Designing an antibody against a PAS domain-containing protein

How does an antibody grip a surface that water already suits so well? This site on a PAS domain-containing protein consists mostly of a helix and nearby loops, where acidic and basic side chains mingle with histidines and amides. A binder must compensate for the water it strips from these groups while keeping like charges apart.

Target sequence: MTDINLKGGKLSIEQLNTIFETIPVEFDFVDENDIIRWSSANRHRLFKRTDADLGKHVLEVHPGHSQNHVKQVLHDMHSGDRDSISIMIKHHGQPVNIAFYALRDDQNKYLGCVEVTQDVSKQQAKGSFWRNIMQVLHKK

Starting antibody Fv: VH: DVHLQESGPGLVKPSQSLSLTCYVTGYSISRFQRLTWIRQFPGNKLEWMGYILLSGVLVYNPSLKNRISITRDTSKNQFFLKLNSVTAEDTASYYCAASLRYGGRFMDYWGQGTTLTVSS VL: QIVLTQSPAIMSASPGEKVTLTCSASSTDDLLRIYWYQQKPGSSPKLWIYSTSNLASGVPARFSGSGSGTSYSLTISSLEAEDGASYFCHQHNIYGATFGGGTKLEIK

Here is the predicted structure of the unmutated complex.
């Protein structure tokens, strides 16, 4: 049994893998050379990634017209002009948020970028639910 | 305190090369994400010339691409501009700048500028 | 290259007035962000606003930046005498960087 010491505590490798398998958020990590090094192994992925994608340049999995968009985002993160960007898209009729975050160490060295993808339909429904509840409570 | 200062010859003859040095104190140039050269013409128009990223990637203004070279020397904490085949139209004030993003804030440090005249 | 256009080249206003400076981009790619620089005579340009709407350190709260697409602005909510300067918009992307021609703001 091998534990990994993290800021904030420690986890076994099995616990860490199970967290990423279970949560409804997808992660794709590229290193400082824009090479795909890790993707979360979610049980149900919106955007499938396989072990064959490891070691590829991130532009190889973003072909066509989106490639220049990804190029510009990565350039901005390397140059320090951008720490993050988020876009909302429709994917099979559902609202999906895709965000990119630059990762920098305590010395401000660029470690890479993580892409975070989430179906936010449940979050949108919860917001409407609470709004409706507050309106009912206010009428009393 | 971060400080940048340009240094160069002040006067250059047409067809020669202009060479400028940016002296940086207060911070290592190896920690800036971007090191940039900019010039300002008589009449106050600003022109971005080019930059070098921490990775070594160079980006040049296409109008200068065949004449410009930007380099750095981290051991001296300096970076350099060379512009070949100058004409009177290259007469300008030249600025160096260094940029980084830290803690969500963008920081952009400029030198005081140095005037360079191209004249016979 | 994205061309940035600032008009007018010279603008006059009195202390206390609301002033809006504009910057138009020739194109946009949904990633465009505008940086603003303030320059007083005899000094180098200073970063004033970055990433369209963020004030640089030490910039008074009366300044704001906004815009999207191809239309951007710098606004001074109540002009002060010290705000007289030239203001330049700026952008950079993978194809390089450009500056607008500037607007000189003169205090009456």
């Amino acid at each position: 049994m091998t534990d990994i010491n993290l800021k904030g505590g420690k986890l076994s490798i099995e616990q860490l893998n199970t967290i990423f398998e279970t949560i409804p958020v997808e992660f794709d990590f590229v290193d400082e050379n824009d090479i795909i090094r890790w993707s979360s192994a979610n049980r149900h992925r919106l955007f499938k990634r396989t072990d064959a994608d490891l070691g590829k340049h991130v532009l190889e999995v973003h072909p066509g017209h989106s490639q220049n968009h990804v190029k510009q985002v990565l350039h901005d993160m390397h140059s320090g002009d951008r720490d993050s960007i988020s876009i909302m898209i429709k994917h099979h009729g559902q609202p999906v948020n895709i965000a990119f975050y630059a990762l920098r160490d305590d010395q401000n060295k660029y470690l890479g970028c993580v892409e975070v993808t989430q179906d936010v339909s449940k979050q949108q429904a919860k917001g409407s639910f609470w709004r409706n509840i507050m309106q009912v409570l206010h009428k009393k | 305190d971060v400080h940048l200062q340009e240094s160069g010859p002040g006067l250059v003859k047409p067809s020669q090369s202009l060479s400028l040095t940016c002296y940086v104190t207060g911070y290592s140039i190896s920690r800036f994400q971007r090191l940039t050269w900019i010039r300002q013409f008589p009449g106050n128009k600003l022109e971005w010339m080019g930059y070098i990223l921490l990775s070594g990637v160079l980006v040049y203004n296409p109008s200068l691409k065949n004449r410009i070279s930007i380099t750095r020397d981290t051991s001296k904490n300096q970076f350099f501009l060379k512009l070949n085949s100058v004409t009177a139209e290259d007469t300008a004030s030249y600025y160096c700048a260094a940029s980084l993003r830290y803690g969500g804030r963008f920081m952009d440090y400029w030198g005081q500028g140095t005037t360079l005249t191209v004249s016979s | 290259q994205i061309v940035l256009t600032q008009s007018p080249a010279i603008m006059s206003a009195s202390p206390g007035e609301k002033v809006t400076l504009t910057c138009s981009a020739s194109s946009t790619d949904d990633l465009l962000r505008i940086y603003w620089y303030q320059q007083k005579p005899g000094s180098s340009p200073k970063l004033w606003i970055y990433s369209t709407s963020n004030l640089a350190s030490g910039v008074p709260a009366r300044f704001s930046g906004s815009g999207s697409g191809t239309s951007y602005s710098l606004t001074i909510s109540s002009l002060e005498a010290e705000d007289g300067a030239s203001y330049f918009c700026h952008q950079h992307n993978i194809y390089g960087a450009t500056f607008g021609g500037g607007t000189k703001l003169e205090i009456k």

Binder residues carry the prefix H: for the heavy chain or L: for the light chain, and residues without a prefix belong to the target. Numbering is sequential along each chain. All structures and outcomes here come from a structural model, so they are plausible but unverified predictions. Each design is made from, and compared with, the best so far, called the template.

Problem: What follows from two edits in CDR-L3, H to T at position L:92 and I to M at position L:94?

Solution: Predicted affinity decreases sharply, and the starting antibody remains the template. There, L:H92 hydrogen-bonds to D81, while L:I94 lies against K71, Q72 and H75 on the helix. The edited antibody cannot be placed reliably. Shorter threonine may fail to bond to D81, but the two effects cannot be separated.

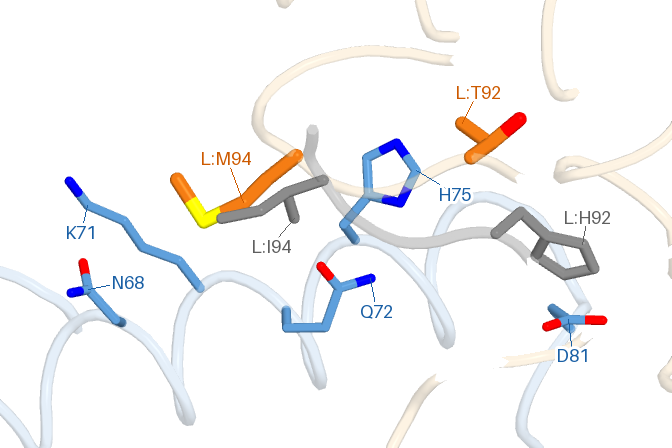
H to T at position L:92 and I to M at position L:94 near K71, Q72, H75 and D81, with old side chains gray, new ones orange and target residues blue. Here and below, any dashes link polar atoms that lie close in one sampled model; the text counts only contacts that most of the models share.

Problem: How does R to S at position H:34, in CDR-H1, fare alone?

Solution: It brings a large decrease in predicted affinity and is dropped. H:R34 forms a salt bridge with D81, which small, neutral serine cannot reproduce. No dependable binding arrangement emerges, suggesting that this template relies on the arginine or tolerates serine poorly.

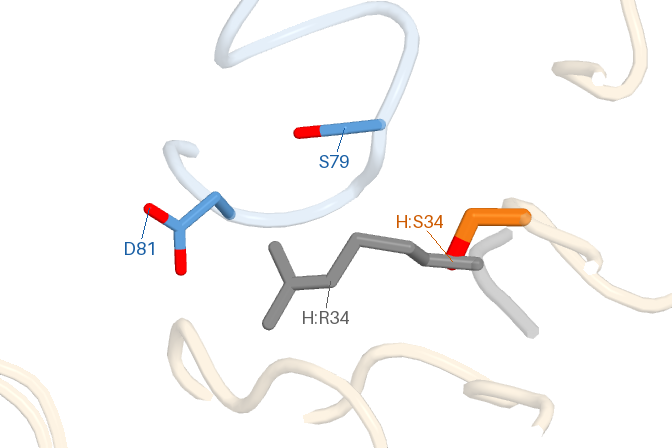
R to S at position H:34, near S79 and D81.

Problem: What if R to V at position H:34 comes with V to L at position H:59 in CDR-H2 and L to V at position L:31 in CDR-L1?

Solution: Predicted affinity decreases greatly, so the template stays. In it, H:V59 only grazes H75, whereas L:L31 nestles against H69, Q72 and V73. The new valines remove a charge facing D81 and shorten the side chain facing the helix. Either could matter, but the modelled complex is too uncertain to tell.

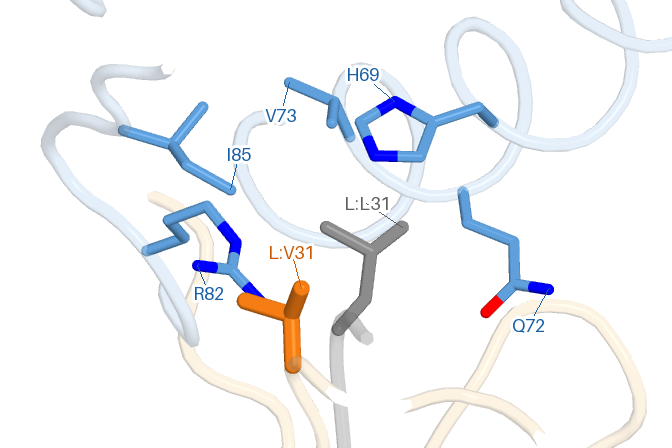
L to V at position L:31, overlaid on the template's pose beside H69, Q72, V73 and R82.

Problem: What does F to W at position H:106, in CDR-H3, do alongside H to T at position L:92 and I to M at position L:94?

Solution: Predicted affinity increases, and all three edits enter the template. H:W106 keeps phenylalanine's contacts with G80 and D81 and extends to S79. L:M94 covers the same helix residues as isoleucine, L:T92 only brushes D76 and D81, and L:Y95 gains a hydrogen bond to N68.

Only the tryptophan distinguishes this design from the first, so it earns the credit in this setting. Its broader ring probably covers the loop better, especially at glycine, where no side chain shields the backbone.

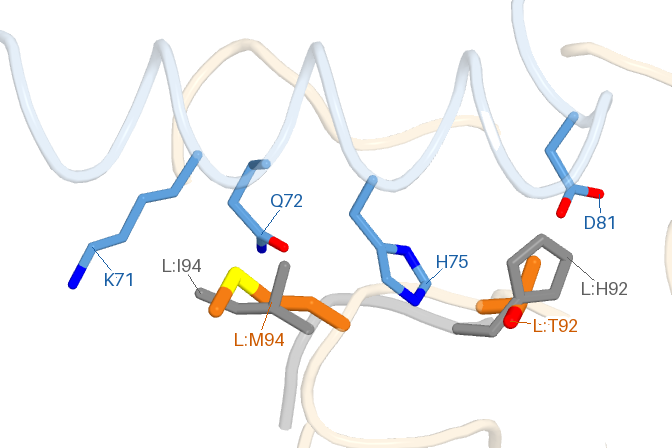
H to T at position L:92 and I to M at position L:94, with K71, Q72, H75 and D81.

Problem: In CDR-H2, what is the effect of Y to R at position H:51?

Solution: Predicted affinity is essentially unchanged, and the template keeps tyrosine. Both side chains hydrogen-bond to H75, although arginine lacks the ring's packing against it, and H:Q33 loses a hydrogen bond to N108. The histidine seems to accept quite different partners.

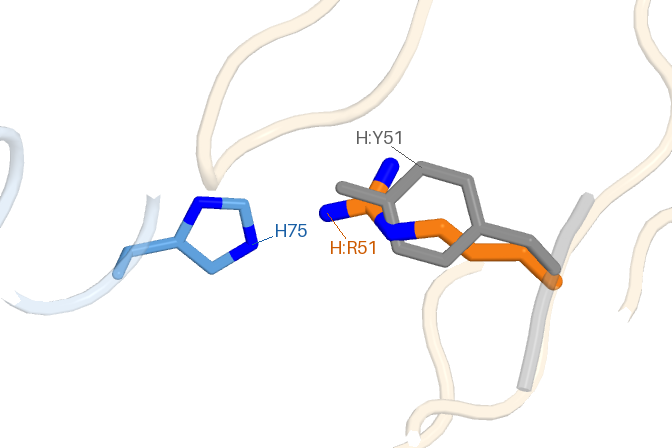
Y to R at position H:51, beside H75.

Problem: How does the design respond to R to E at position H:101 in CDR-H3, paired with Y to T at position L:95 in CDR-L3?

Solution: A steep decrease in predicted affinity rules the pair out. In the template, H:R101 hydrogen-bonds to the backbone of G80 and D81 and forms a salt bridge with D83, while L:Y95 bonds to N68. Glutamate cannot donate those backbone bonds and would face an acidic loop. That is a likely cause, though the second edit and the lack of a trustworthy structure leave it unproven.

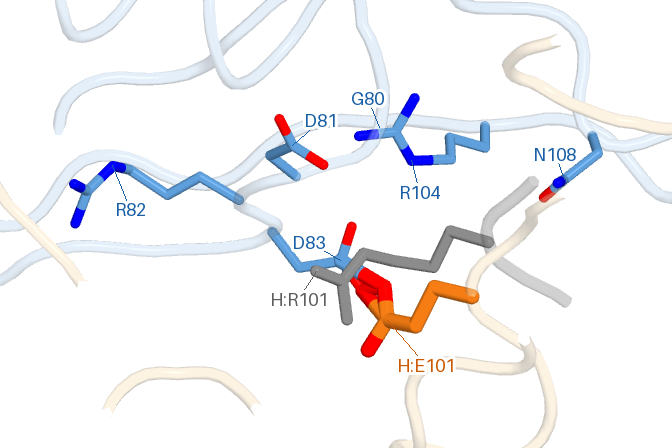
R to E at position H:101, among G80, D81, D83, R104 and N108.

Problem: What comes of combining R to P at position H:34, Y to F at position H:51 and R to K at position H:101?

Solution: Predicted affinity decreases sharply, and none is kept. With no convincing complex to inspect, chemistry offers several suspects. Proline gives up the D81 salt bridge and constrains the backbone, and phenylalanine lacks the hydroxyl for bonding to H75. Lysine preserves the charge but lacks arginine's branched head, which can bond to neighbouring backbone carbonyls at once.

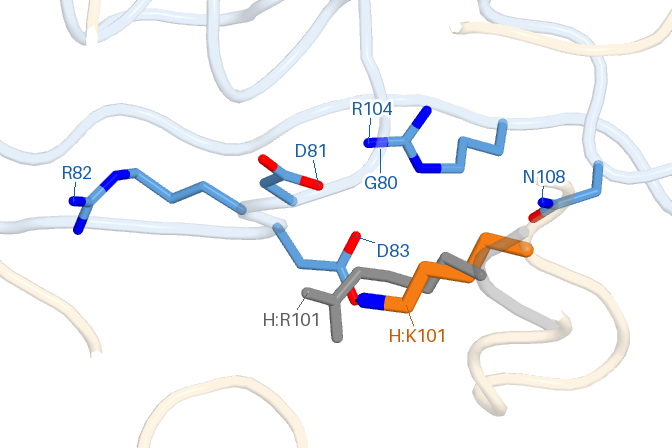
R to K at position H:101, with G80, D81, R82 and D83.

Problem: What happens with M to Y at position L:94 alone?

Solution: Predicted affinity decreases, so methionine stays. Tyrosine still meets K71 and Q72, and its backbone bonds to Q72, but it loses contact with H75. The packing of H:Y51 against H75 also disappears, as do hydrogen bonds from L:Y95 to N68 and H:Q33 to N108, although L:L31 now reaches I85. The rigid ring probably shifts the antibody, whereas a flexible chain follows the helix.

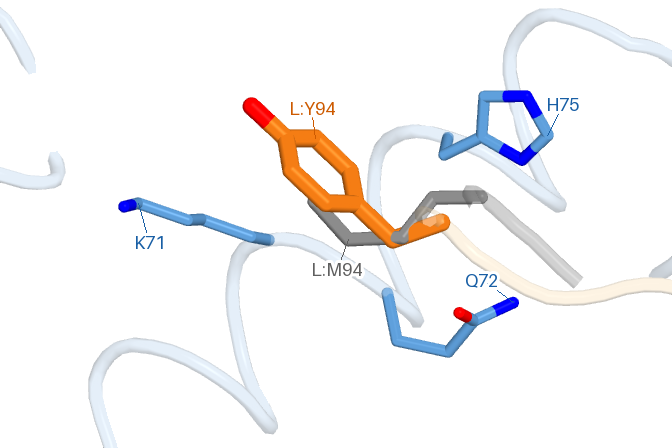
M to Y at position L:94, with K71, Q72 and H75.

Problem: What about R to L at position H:31 in CDR-H1, R to H at position H:34 and W to Y at position H:106?

Solution: Together they cause a large decrease in predicted affinity, leaving the template as it is. The edits put at risk a hydrogen bond from H:R31 to Q107, the D81 salt bridge and tryptophan's cover over S79, G80 and D81. No reliable structure shows which matters most.

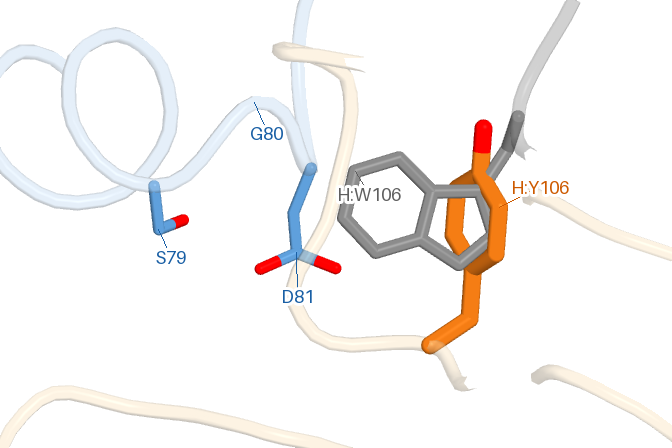
W to Y at position H:106, overlaid on the template's pose beside S79, G80 and D81.

Problem: Where do T to F at position L:92 and Y to T at position L:95 lead?

Solution: They lead to a decrease in predicted affinity and are discarded. Phenylalanine rests against H75 and D81, making more contact than threonine does, but L:T95 loses tyrosine's bond to N68 and finds no lasting partner. That loss may outweigh the packing, or a nonpolar ring may suit charged D81 poorly.

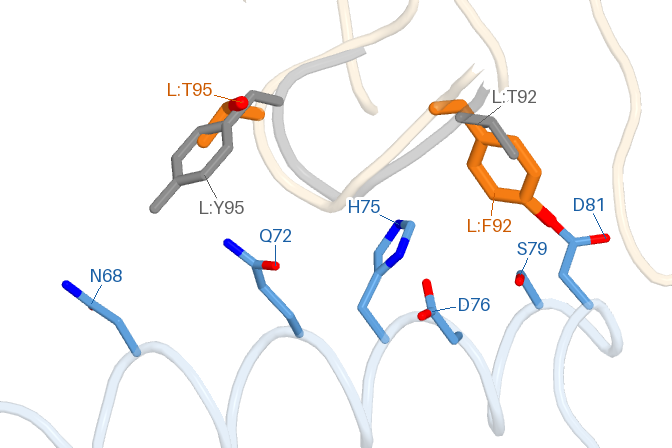
T to F at position L:92 and Y to T at position L:95, near N68, H75, D76 and D81.

Problem: What results from G to A at position H:104 in CDR-H3 with R to E at position L:33 in CDR-L1?

Solution: Predicted affinity decreases steeply, and neither edit carries forward. H:G104 only skims D83, but L:R33 forms a salt bridge with D76 and bonds to the D81 backbone. Glutamate would probably repel those acids, while alanine might strain its own loop. The new arrangement is too uncertain to decide.

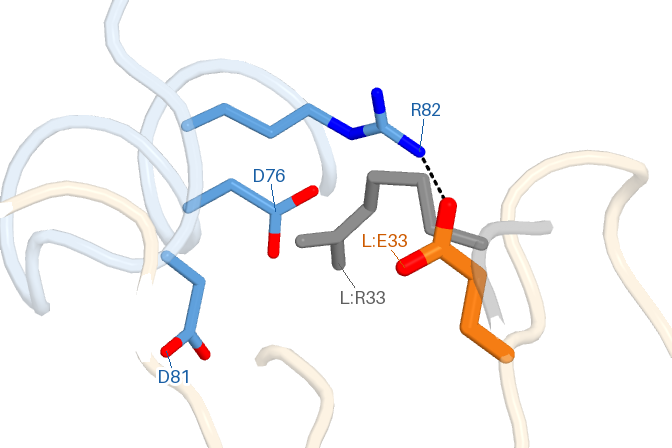
R to E at position L:33, near D76, D81 and R82.

Problem: How do Q to S at position H:33 in CDR-H1 and Y to K at position H:102 in CDR-H3 fare?

Solution: Predicted affinity increases, and both join the template. Glutamine lies against S79 and G80 and bonds to N108, whereas compact serine bonds to the S79 backbone. H:Y102 hardly reaches N108, and lysine makes no persistent contact. Serine may fit more easily, or lysine's charge may complement nearby acids, but the contacts do not explain the gain.

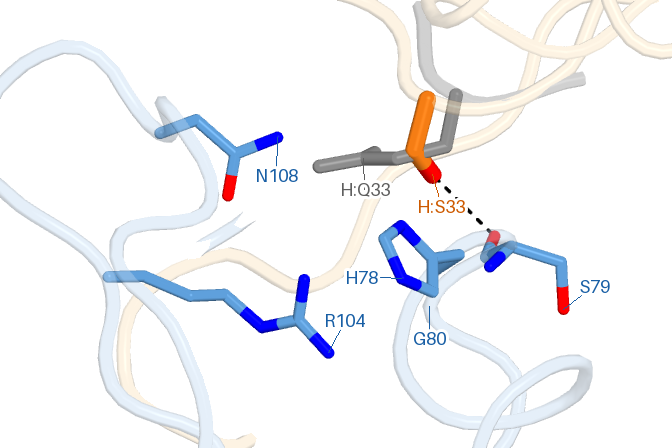
Q to S at position H:33, near S79, G80 and N108.

Problem: What does L to Y at position H:54, in CDR-H2, do alone?

Solution: Predicted affinity increases greatly, making this the new template. Leucine has no stable partner, while tyrosine hydrogen-bonds to H78 and lies against both H78 and Y110. A longer, aromatic side chain with a polar tip appears well matched to these two rings. Elsewhere, H:S33 switches its bond from S79 to N108, and L:Y35 settles against D81.

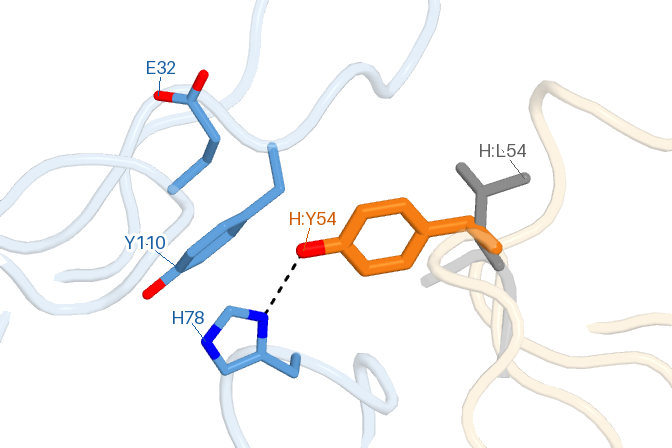
L to Y at position H:54, with E32, H78 and Y110.

Problem: What if the light chain takes L to Q at position L:31, T to M at position L:92 and M to Y at position L:94?

Solution: A large decrease in predicted affinity follows, so the template stands. Its L:L31 and L:M94 lie along the helix, and L:T92 now rests on D81. Polar glutamine may suit V73 poorly, methionine may crowd D81, and the tyrosine has already fared worse alone. Without a credible complex, these remain guesses.

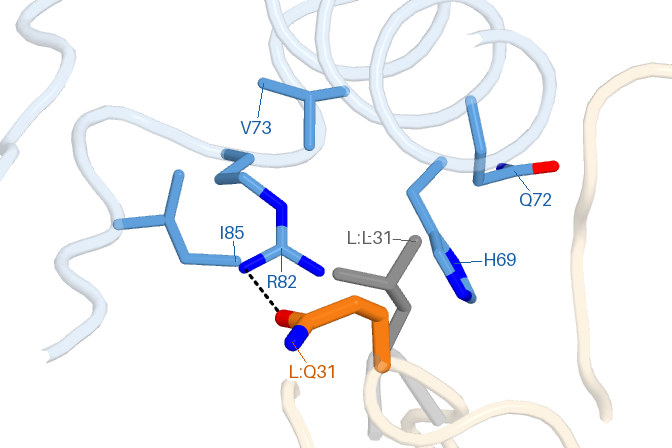
L to Q at position L:31, near H69, Q72, V73 and R82.

Problem: What is the effect of R to A at position H:34?

Solution: Predicted affinity holds about steady, and the template retains arginine. Alanine gives up the D81 salt bridge and only grazes S79. Meanwhile, H:S33 gains contact with S79 and H:R101 with G80, and L:M94 loses a backbone bond to Q72. The contrast with serine earlier suggests that contacts gained since then make the bridge dispensable, though alanine may simply fit better.

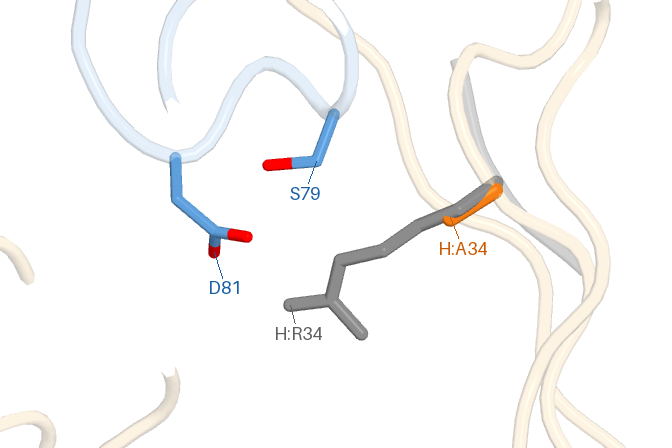
R to A at position H:34, near S79 and D81.

Problem: What follows from Y to L at position H:54 together with W to T at position H:106?

Solution: Predicted affinity decreases sharply, and both aromatic residues stay. Neither replacement keeps a lasting hold on the target: leucine gives up H78 and Y110, and threonine gives up G80 and D81. L:Y35 and L:T92 also lose their packing against D81. Undoing the tyrosine probably explains part of the drop, and threonine's share is not isolated.

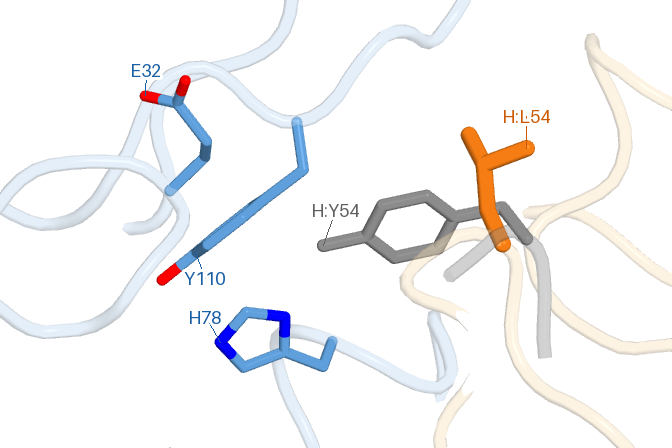
Y to L at position H:54, with E32, H78 and Y110.

The best design overall is the template that introduces H:Y54. It also carries H:S33, H:K102, H:W106, L:T92 and L:M94, and its predicted affinity is far above that of the starting antibody.

Final antibody Fv: VH: DVHLQESGPGLVKPSQSLSLTCYVTGYSISRFSRLTWIRQFPGNKLEWMGYILYSGVLVYNPSLKNRISITRDTSKNQFFLKLNSVTAEDTASYYCAASLRKGGRWMDYWGQGTTLTVSS VL: QIVLTQSPAIMSASPGEKVTLTCSASSTDDLLRIYWYQQKPGSSPKLWIYSTSNLASGVPARFSGSGSGTSYSLTISSLEAEDGASYFCHQTNMYGATFGGGTKLEIK

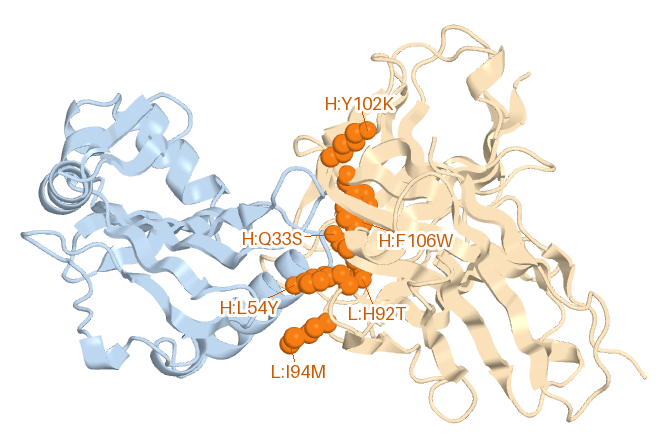
The whole final complex, with the target pale blue, the binder pale orange and side chains that differ from the start as orange spheres.

What, then, does this target want? The predictions most clearly favor two aromatic side chains: tyrosine at H:54 against H78 and Y110, and tryptophan at H:106 over G80 and D81. They also favor hydrogen-bond donors around the acidic stretch from D76 to D83, especially H:R101 and L:R33, although these are only edited in combination. The H:R34 salt bridge appears important in the starting antibody but optional in the final one.

Along the helix, the predictions favor nonpolar, nonaromatic side chains such as L:L31 and L:M94, with a hydrogen-bonding partner for H75 at H:51. They argue against tyrosine at L:94 and, less directly, against bulky nonpolar residues at L:92, a smaller side chain at H:106, and negative charge at H:101 or L:33.